# Fitting an antibody to a charged and greasy site on an ester cyclase

The site on this bacterial ester cyclase posed a mixed chemical problem. Glutamates and arginines, which are costly to pull out of water without a polar partner, shared the surface with leucines and other greasy residues, and much of it lay in loops. An antibody Fv had to accommodate all of these at once.

The target sequence: MQDDVKARNSQLIRALYEDWLSHGRFEELQDSIADDYVGPNGEKGAAGFATTMNGLRSAFPDIRFQVEDLIAEPDKVAVRWRWQAIHAGEFRGLEASHRRVENTGIAIYHLRHGKIVRSWLETDRLGALQQIGALPAGVGASPPRSN

The starting Fv: VH: QVQLVQSGAEVKKPGASVKVSCKASGYGFTDHAISWVRQAPGQGLEWMGVIWSSGGTKYAQKLQGRVTMTTDTSTSTAYMELRSLRSDDTAVYYCARQLQIEMDVWGQGTTVTVSS VL: DIQMTQSPSSLSASVGDRVTITCRASEDIVLLLSWYQQKPGKAPKLLIYAAYYLQTGVPSRFSGSGSGTDFTLTISSLQPEDFATYYCQQLGGLITFGQGTKLEIK

The predicted pose of the binder on its target:
Amino acid sequence: MQDDVKARNSQLIRALYEDWLSHGRFEELQDSIADDYVGPNGEKGAAGFATTMNGLRSAFPDIRFQVEDLIAEPDKVAVRWRWQAIHAGEFRGLEASHRRVENTGIAIYHLRHGKIVRSWLETDRLGALQQIGALPAGVGASPPRSN
Amino acid sequence: QVQLVQSGAEVKKPGASVKVSCKASGYGFTDHAISWVRQAPGQGLEWMGVIWSSGGTKYAQKLQGRVTMTTDTSTSTAYMELRSLRSDDTAVYYCARQLQIEMDVWGQGTTVTVSS
Amino acid sequence: DIQMTQSPSSLSASVGDRVTITCRASEDIVLLLSWYQQKPGKAPKLLIYAAYYLQTGVPSRFSGSGSGTDFTLTISSLQPEDFATYYCQQLGGLITFGQGTKLEIK
Repeated sequence: MQDDVKARNSQLIRALYEDWLSHGRFEELQDSIADDYVGPNGEKGAAGFATTMNGLRSAFPDIRFQVEDLIAEPDKVAVRWRWQAIHAGEFRGLEASHRRVENTGIAIYHLRHGKIVRSWLETDRLGALQQIGALPAGVGASPPRSN
Repeated sequence: QVQLVQSGAEVKKPGASVKVSCKASGYGFTDHAISWVRQAPGQGLEWMGVIWSSGGTKYAQKLQGRVTMTTDTSTSTAYMELRSLRSDDTAVYYCARQLQIEMDVWGQGTTVTVSS
Repeated sequence: DIQMTQSPSSLSASVGDRVTITCRASEDIVLLLSWYQQKPGKAPKLLIYAAYYLQTGVPSRFSGSGSGTDFTLTISSLQPEDFATYYCQQLGGLITFGQGTKLEIK
């Protein structure tokens, strides 16, 4: 039934965030990512997905995700999440700041036969950069000067 | 006032090495990174690499293996060494203080000429 | 590596003109973009950082806009001393500069 497919898709996406991404368990991803997967920036296959997440975890080794909302259909899942971490590694070319960071986002996944085939991501990229001190707080405010 | 003062012009032969110095004053030297940028005659700016206050470095892929950036905190001086020089390394070499994303203070530039 | 494409590569304009220079990044760089002015024989000078913020001492006729992949430097009323080459610079990994825009005053 379609309710069973929705439940399996929901469980997969929740495990993706709260198990696999939060704890670096990427070996289990290969069975859940389609060979023809395309990510938000053209990443391909399970290897492309893992490369993106390894990059995030290298900057934020203690990252932990929480799924806050999840809406499933037979062919897609929308998920609203947040995470917390310490900025302890290089991020977007920026030296580790060792500041605590919280971030939020929404992703949409398309699924086929229980495998992820496509994804889209919107996240608070500005807020993350502001929290690590890379960009000024508040759009339009005068930034603090540093010596 | 914040200043970066670089060593003088150099003339080198192909295959040699050059080491350019950049002495900082007017700020806490270990508070900010130093980037190195070069500019060949009539050309645009080319980023070479950065040395962070932690001592970590990151180099442009094109220069990997030929460039070394170091600092001496006791003298507030950054150094850039480029080895195995070629004629197309002829350029003006700049150091710049890098805050987070921007290079807000630049050295005056050091001309390096590589000719046979 | 993130590629930066500036346009135009050169332009001529008259004193008082509004001038617009664009920079496109090959990937989303949020606001991690700076603009520099370089006059012949001189080191570059920072104009704008974080896409929008004017560096101290830079005249208010300079402004920056954009986010993500498309960014613009605007000079609202061109002055004779604005003859220079302009570069954008991104930091989304390894630093790269645009190829430059040479601005000539008619």

Every structure and binding outcome you will meet here came from computation, and none was measured. H: marks the binder's heavy chain, L: its light chain, and residues without a prefix belong to the target. Numbering runs sequentially along each chain, not by an antibody scheme.

At the start, the heavy chain faced E90, E95, G133 and A134. The light chain covered R92, L94, the helical residues R125, L126 and L129, and the loop around L135 and P136. A script chose the edits, and each variant was built on the current lead and compared with it.

## H:S53T and H:E102K

We begin with H:S53T and H:E102K, which together enhanced predicted binding. In CDR-H2, H:S53 had only grazed E95. Threonine hydrogen-bonded to it, through the backbone as well, while neighbouring H:S54 gave up its own bond to E95. Perhaps the branched side chain steadied the loop against the carboxylate. H:102, in CDR-H3, had no lasting contact as either residue, but its charge reversal could also have contributed. Both edits entered the lead.

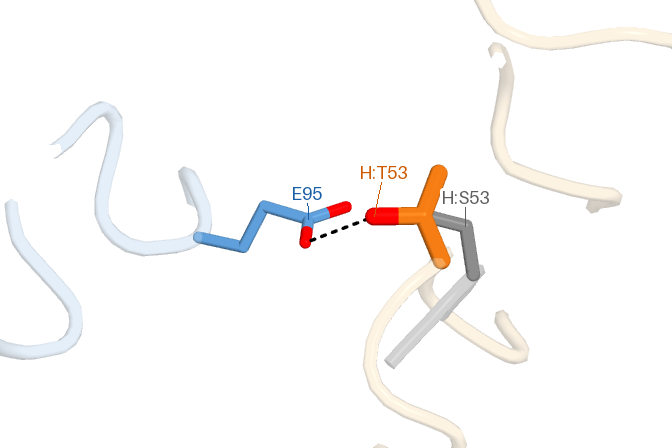
H:S53T beside E95, with the old side chain gray, the new one orange and target residues blue, as in all the close-ups. Only one of the repeated predictions is pictured each time, with dashes for its possible hydrogen bonds; the text follows the consensus of the predictions, so the two can differ.

## H:W52R and L:Y52V

When H:W52R and L:Y52V went into the binder, predicted affinity fell. The CDR-H2 tryptophan had lain against E90 and E95. Arginine kept the E95 contact, formed a salt bridge with E90 and hydrogen-bonded to the backbone of G93. That sounds attractive, but an exposed salt bridge may not repay the loss of a broad ring. L:52, in CDR-L2, made no steady contact either way. Neither edit was kept.

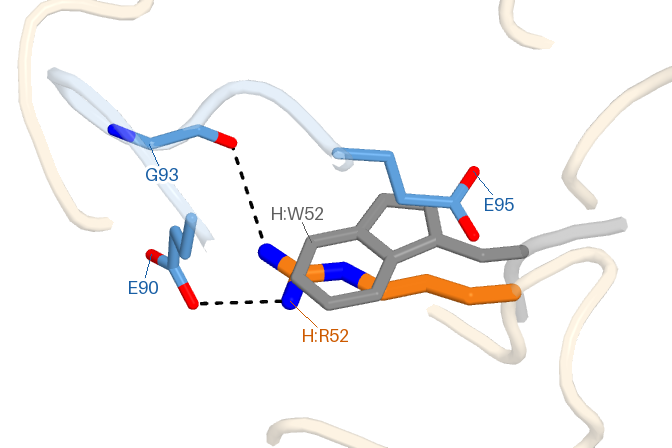
H:W52R with E90, G93 and E95.

## H:W52K and L:G93Q

The verdict on H:W52K with L:G93Q was that they seemed to hurt modelled binding badly. Lysine also paired with E90 and rested on E95, again at the price of the ring. In CDR-L3, L:G93 had brushed R92 and G93, whereas glutamine only brushed E90. Losing glycine's backbone freedom may have added to the damage, though the edits could not be separated. The lead stood.

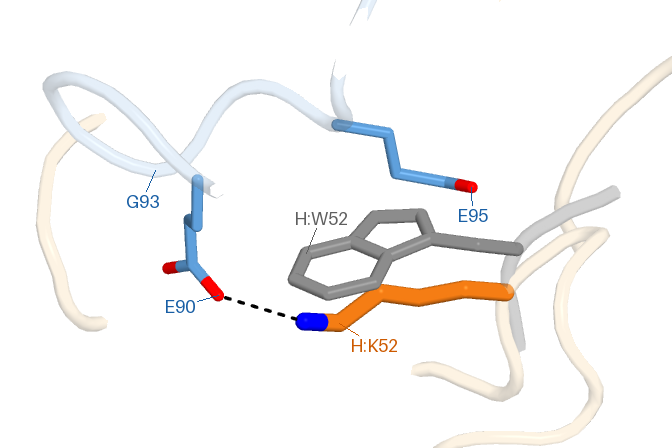
H:W52K with E90, G93 and E95.

## H:T53N, L:L31M and L:A50V

Set H:T53N, L:L31M and L:A50V against the current lead, and the predicted advantage went to the lead. Asparagine lost threonine's bonds to E95, although H:S54 recovered its own. In CDR-L1, L:L31 had packed against L135 and V139, while methionine merely skimmed L126. In CDR-L2, valine met V139 where alanine had met P136. L:V30, L:L32 and L:Y53 also lost hydrophobic contacts, suggesting a wider loosening. All three edits were dropped.

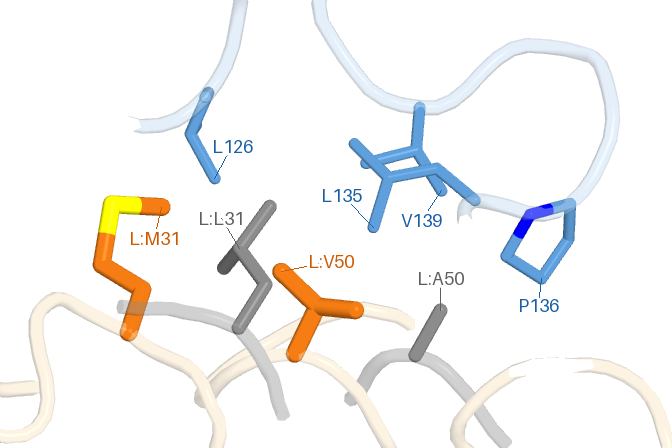
L:A50V and L:L31M with L126, L135, P136 and V139.

## L:Y52G

With L:Y52G included, the binder was expected to track the current lead closely. Neither tyrosine nor glycine held a steady contact from this CDR-L2 position, so the ring apparently contributed little to the interface. The lead kept its tyrosine.

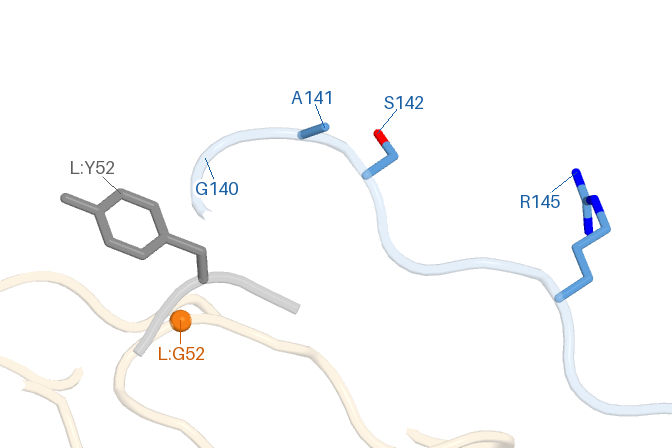
L:Y52G with G140, A141, S142 and R145.

## L:A50S

Next came L:A50S, and predicted binding was diminished by it. Both alanine and serine sat against P136, so the contacts alone did not explain the loss. One possibility is that a hydroxyl beside the nonpolar proline ring gave up water without finding a partner. Alanine stayed.

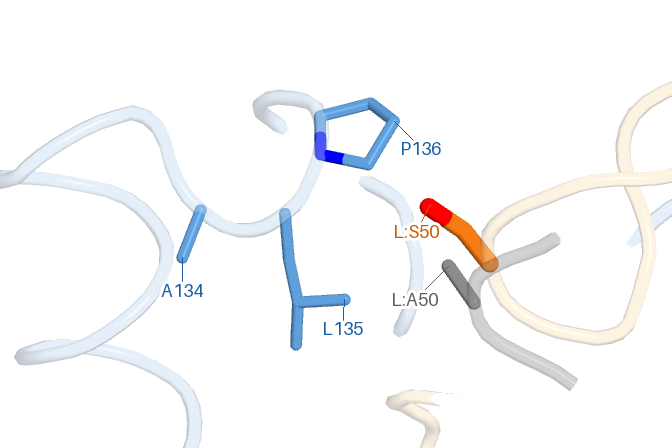
L:A50S with A134, L135 and P136.

## L:G92D

When L:G92D was put into CDR-L3, predicted affinity rose. Glycine had hardly reached R92, but aspartate formed salt bridges with both R92 and R125. Next door, L:G93 gained a backbone-to-backbone hydrogen bond with R92, and H:T53 now packed against E95. This was a single edit, so it earned the credit, most likely by giving neighbouring positive charges a shared partner. The variant became the lead.

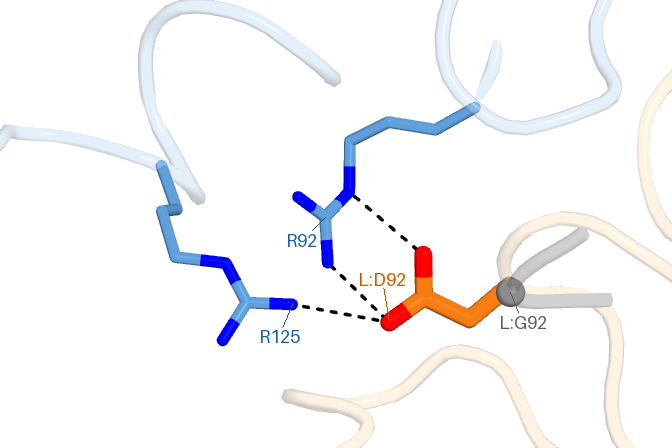
L:G92D with R92 and R125.

## H:A33S, H:W52F and L:D92G

Taken together, H:A33S, H:W52F and L:D92G seemed to do heavy harm to modelled binding. Serine in CDR-H1 turned a glancing contact with E95 into a hydrogen bond, while phenylalanine kept tryptophan's contact with E95 but lost E90. Glycine managed a backbone hydrogen bond to R92, but the aspartate's salt bridges and the L:G93 backbone bond were gone. Undoing the previous gain probably explained part of the drop. The set was discarded.

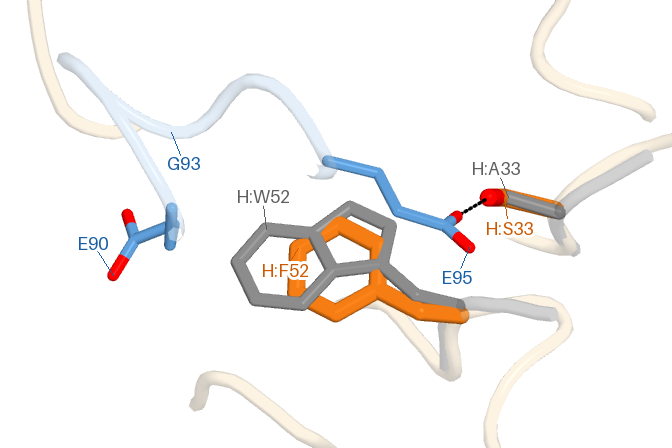
H:W52F and H:A33S with E90, G93 and E95.

## H:H32Y, H:Q100M and L:I95V

Between the variant carrying H:H32Y, H:Q100M and L:I95V and the current lead, the predicted advantage lay with the variant. At H:100 in CDR-H3, glutamine had touched G133 and A134. Methionine kept those and reached L94 and S97 too, as a flexible, nonpolar chain well might. H:32 in CDR-H1 and L:95 in CDR-L3 had no steady contacts before or after. Methionine was thus the likeliest contributor, though untested alone. All three were carried forward.

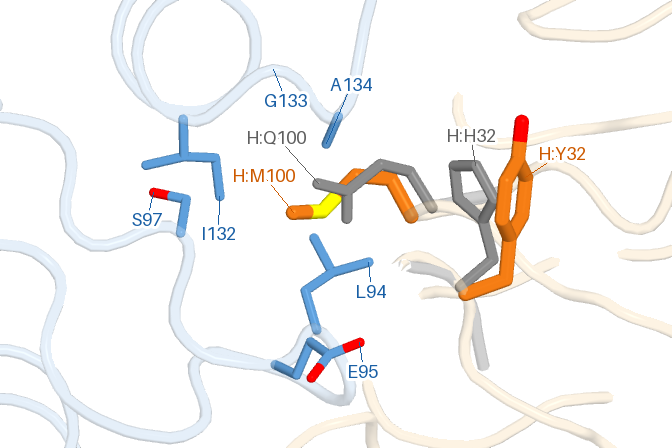
H:Q100M and H:H32Y with L94, E95, S97, I132, G133 and A134.

## H:W52F

Carrying H:W52F alone, the binder was predicted to stay level with the current lead. Tryptophan now covered E90, G93 and E95. Phenylalanine kept the glutamates but not G93, and H:K58 stopped packing against E90. A smaller aromatic ring appeared sufficient, which made it a less likely culprit in the earlier three-edit loss. Tryptophan remained.

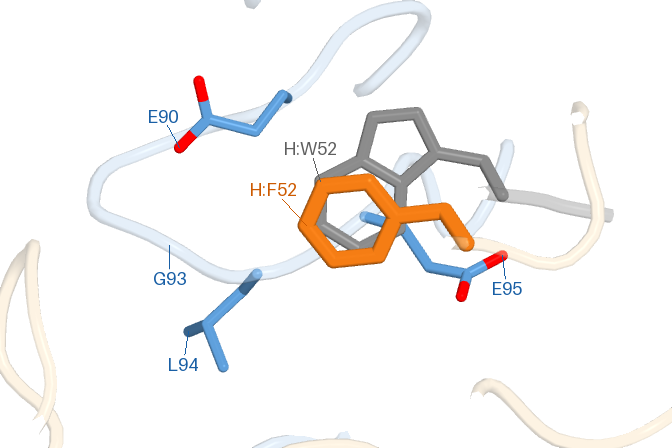
H:W52F with E90, G93, L94 and E95.

## H:M100L and L:D92G

Here we examine H:M100L with L:D92G, which sharply diminished predicted binding. Leucine held G133 and A134 but missed L94 and S97, suggesting that greasiness could not replace methionine's reach. Glycine gave up the salt bridges to R92 and R125. L:D28 in CDR-L1 traded its backbone bond to R125 for a salt bridge, evidently without making up the loss. How the cost divided between the edits was unclear, and neither survived.

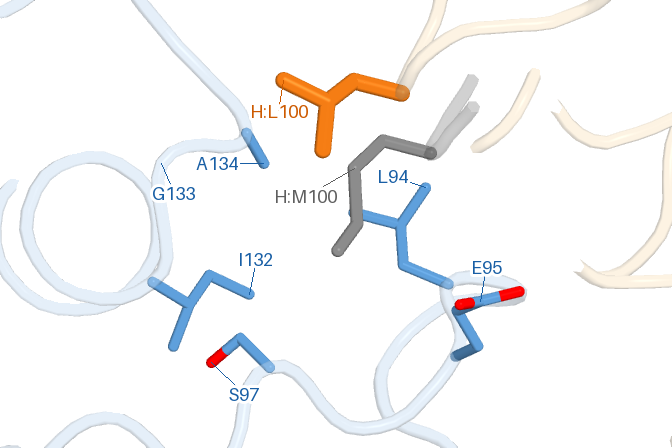
H:M100L with L94, E95, S97, I132, G133 and A134.

## H:D31S and H:W52F

When H:D31S and H:W52F were introduced, predicted affinity held. H:31, in CDR-H1, had no stable contact as aspartate or serine. Phenylalanine this time covered E90, G93 and E95 just as tryptophan had, though H:K58 again lost its packing on E90. The ring again seemed to matter more than its exact size. The lead was unchanged.

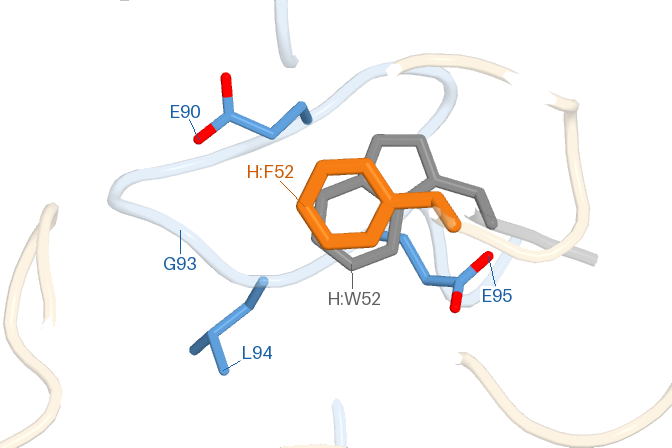
H:W52F with E90, G93, L94 and E95.

## L:Y53F and L:D92G

The pairing of L:Y53F with L:D92G appeared to hurt computed binding. In CDR-L2, phenylalanine lay against P136 and V139 as tyrosine had. Glycine, however, only grazed R92 and G93. The aspartate's salt bridges and the L:G93 backbone bond vanished, and L:D28 again paired with R125. The missing aspartate was the likelier cause, although the tyrosine hydroxyl was never tested separately. Both edits were set aside.

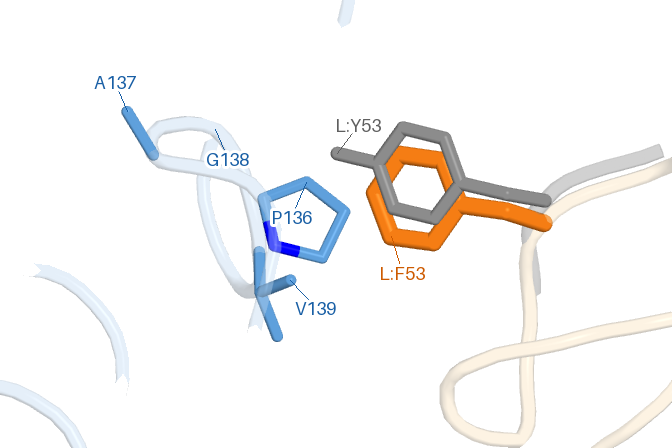
L:Y53F with P136, A137, G138 and V139.

## H:G28T, H:W52F and L:L94N

For H:G28T, H:W52F and L:L94N against the current lead, the prediction was a tie. H:28 in CDR-H1 and L:94 in CDR-L3 made no persistent contacts in either form. Phenylalanine kept E90 and E95 and let go of G93, while the packing of H:K58 shifted from E90 to G93. This corner seemed able to absorb small rearrangements. Nothing was adopted.

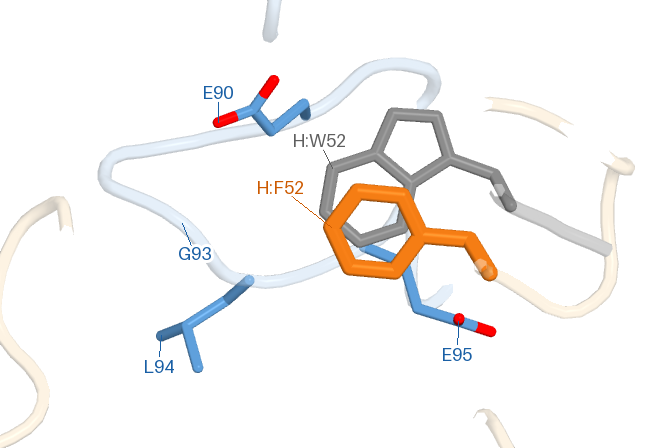
H:W52F with E90, G93, L94 and E95.

## H:K58D, L:Y49F and L:Y52L

With H:K58D, L:Y49F and L:Y52L included, the binder was expected to fall far short of the current lead. The complex could not be modelled with confidence, so there were no new contacts to read. Previously, H:K58 in CDR-H2 had formed a salt bridge with E90, framework residue L:Y49 had just brushed P136, and L:Y52 had held no steady contact. Placing an acid opposite E90 was the natural suspect, but that remained an inference. The lead stood.

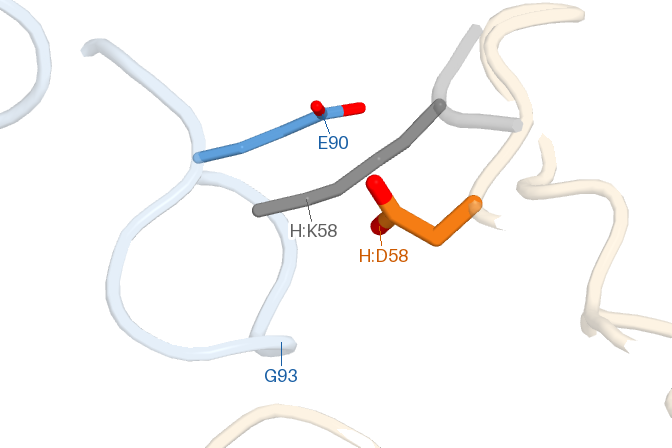
H:K58D with E90 and G93.

## H:M100Q, L:D92G and L:V95I

Consider H:M100Q, L:D92G and L:V95I, all returns to starting residues. Predicted binding was diminished by them. Glutamine retreated to G133 and A134, leaving L94 and S97, and glycine surrendered the arginine salt bridges. L:D28 paired with R125 once more, while L:95 still made no steady contact. The result fitted roles for both aspartate and methionine without separating them. The reversions were rejected.

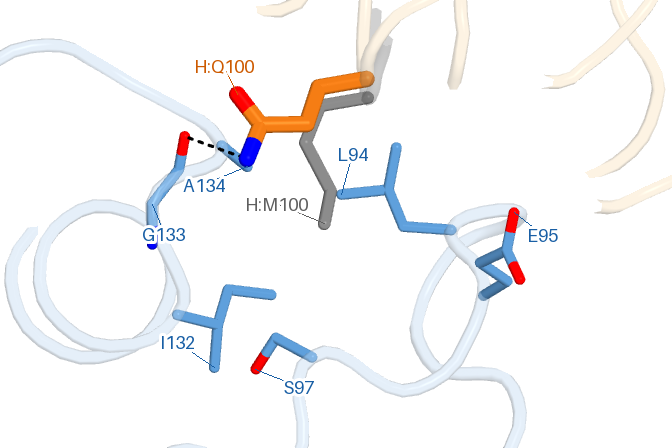
H:M100Q with L94, E95, S97, I132, G133 and A134.

## L:Y52S

When L:Y52S went in, predicted affinity stayed where it was. Serine, like tyrosine and glycine, found no steady partner on the target, supporting the view that this side chain was dispensable. The lead was retained.

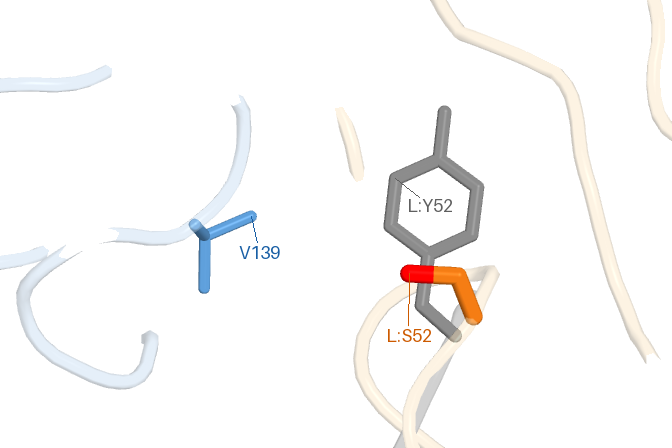
L:Y52S with V139.

## The resulting design

The best design overall was the one that took up H:H32Y, H:Q100M and L:I95V, on top of H:S53T, H:E102K and L:G92D. It was predicted to bind far better than the start, with moderate confidence in the modelled interface.

Its sequence: VH: QVQLVQSGAEVKKPGASVKVSCKASGYGFTDYAISWVRQAPGQGLEWMGVIWTSGGTKYAQKLQGRVTMTTDTSTSTAYMELRSLRSDDTAVYYCARQLMIKMDVWGQGTTVTVSS VL: DIQMTQSPSSLSASVGDRVTITCRASEDIVLLLSWYQQKPGKAPKLLIYAAYYLQTGVPSRFSGSGSGTDFTLTISSLQPEDFATYYCQQLDGLVTFGQGTKLEIK

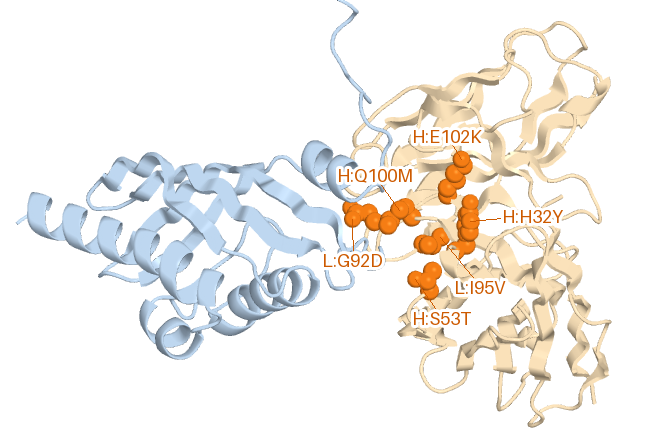
The whole final complex, with the target pale blue, the binder pale orange and side chains that differ from the start as orange spheres.

## What this target wants from a binder

The predictions most clearly favored aspartate at L:92, paired with R92 and R125. It helped as a lone edit, and every variant that removed it fared worse. Around E90 and E95, they favored an aromatic ring at H:52, either tryptophan or phenylalanine. Threonine at H:53 to bond with E95 and lysine at H:58 opposite E90 also looked suitable, though neither was tested alone.

On the nonpolar surface, they favored methionine at H:100, spanning L94, S97, G133 and A134, again on evidence from combined edits. Small, nonpolar alanine suited L:50 against P136. L:V30, L:L31, L:L32 and L:Y53 covered the stretch from L126 to V139, and L:L91 met L94, while L:52 tolerated much smaller residues.

The predictions argued against glycine at L:92 and serine at L:50. More tentatively, they argued against an acid at H:58, leucine or glutamine at H:100, and trading the H:52 ring for a positive charge, even one that made a salt bridge.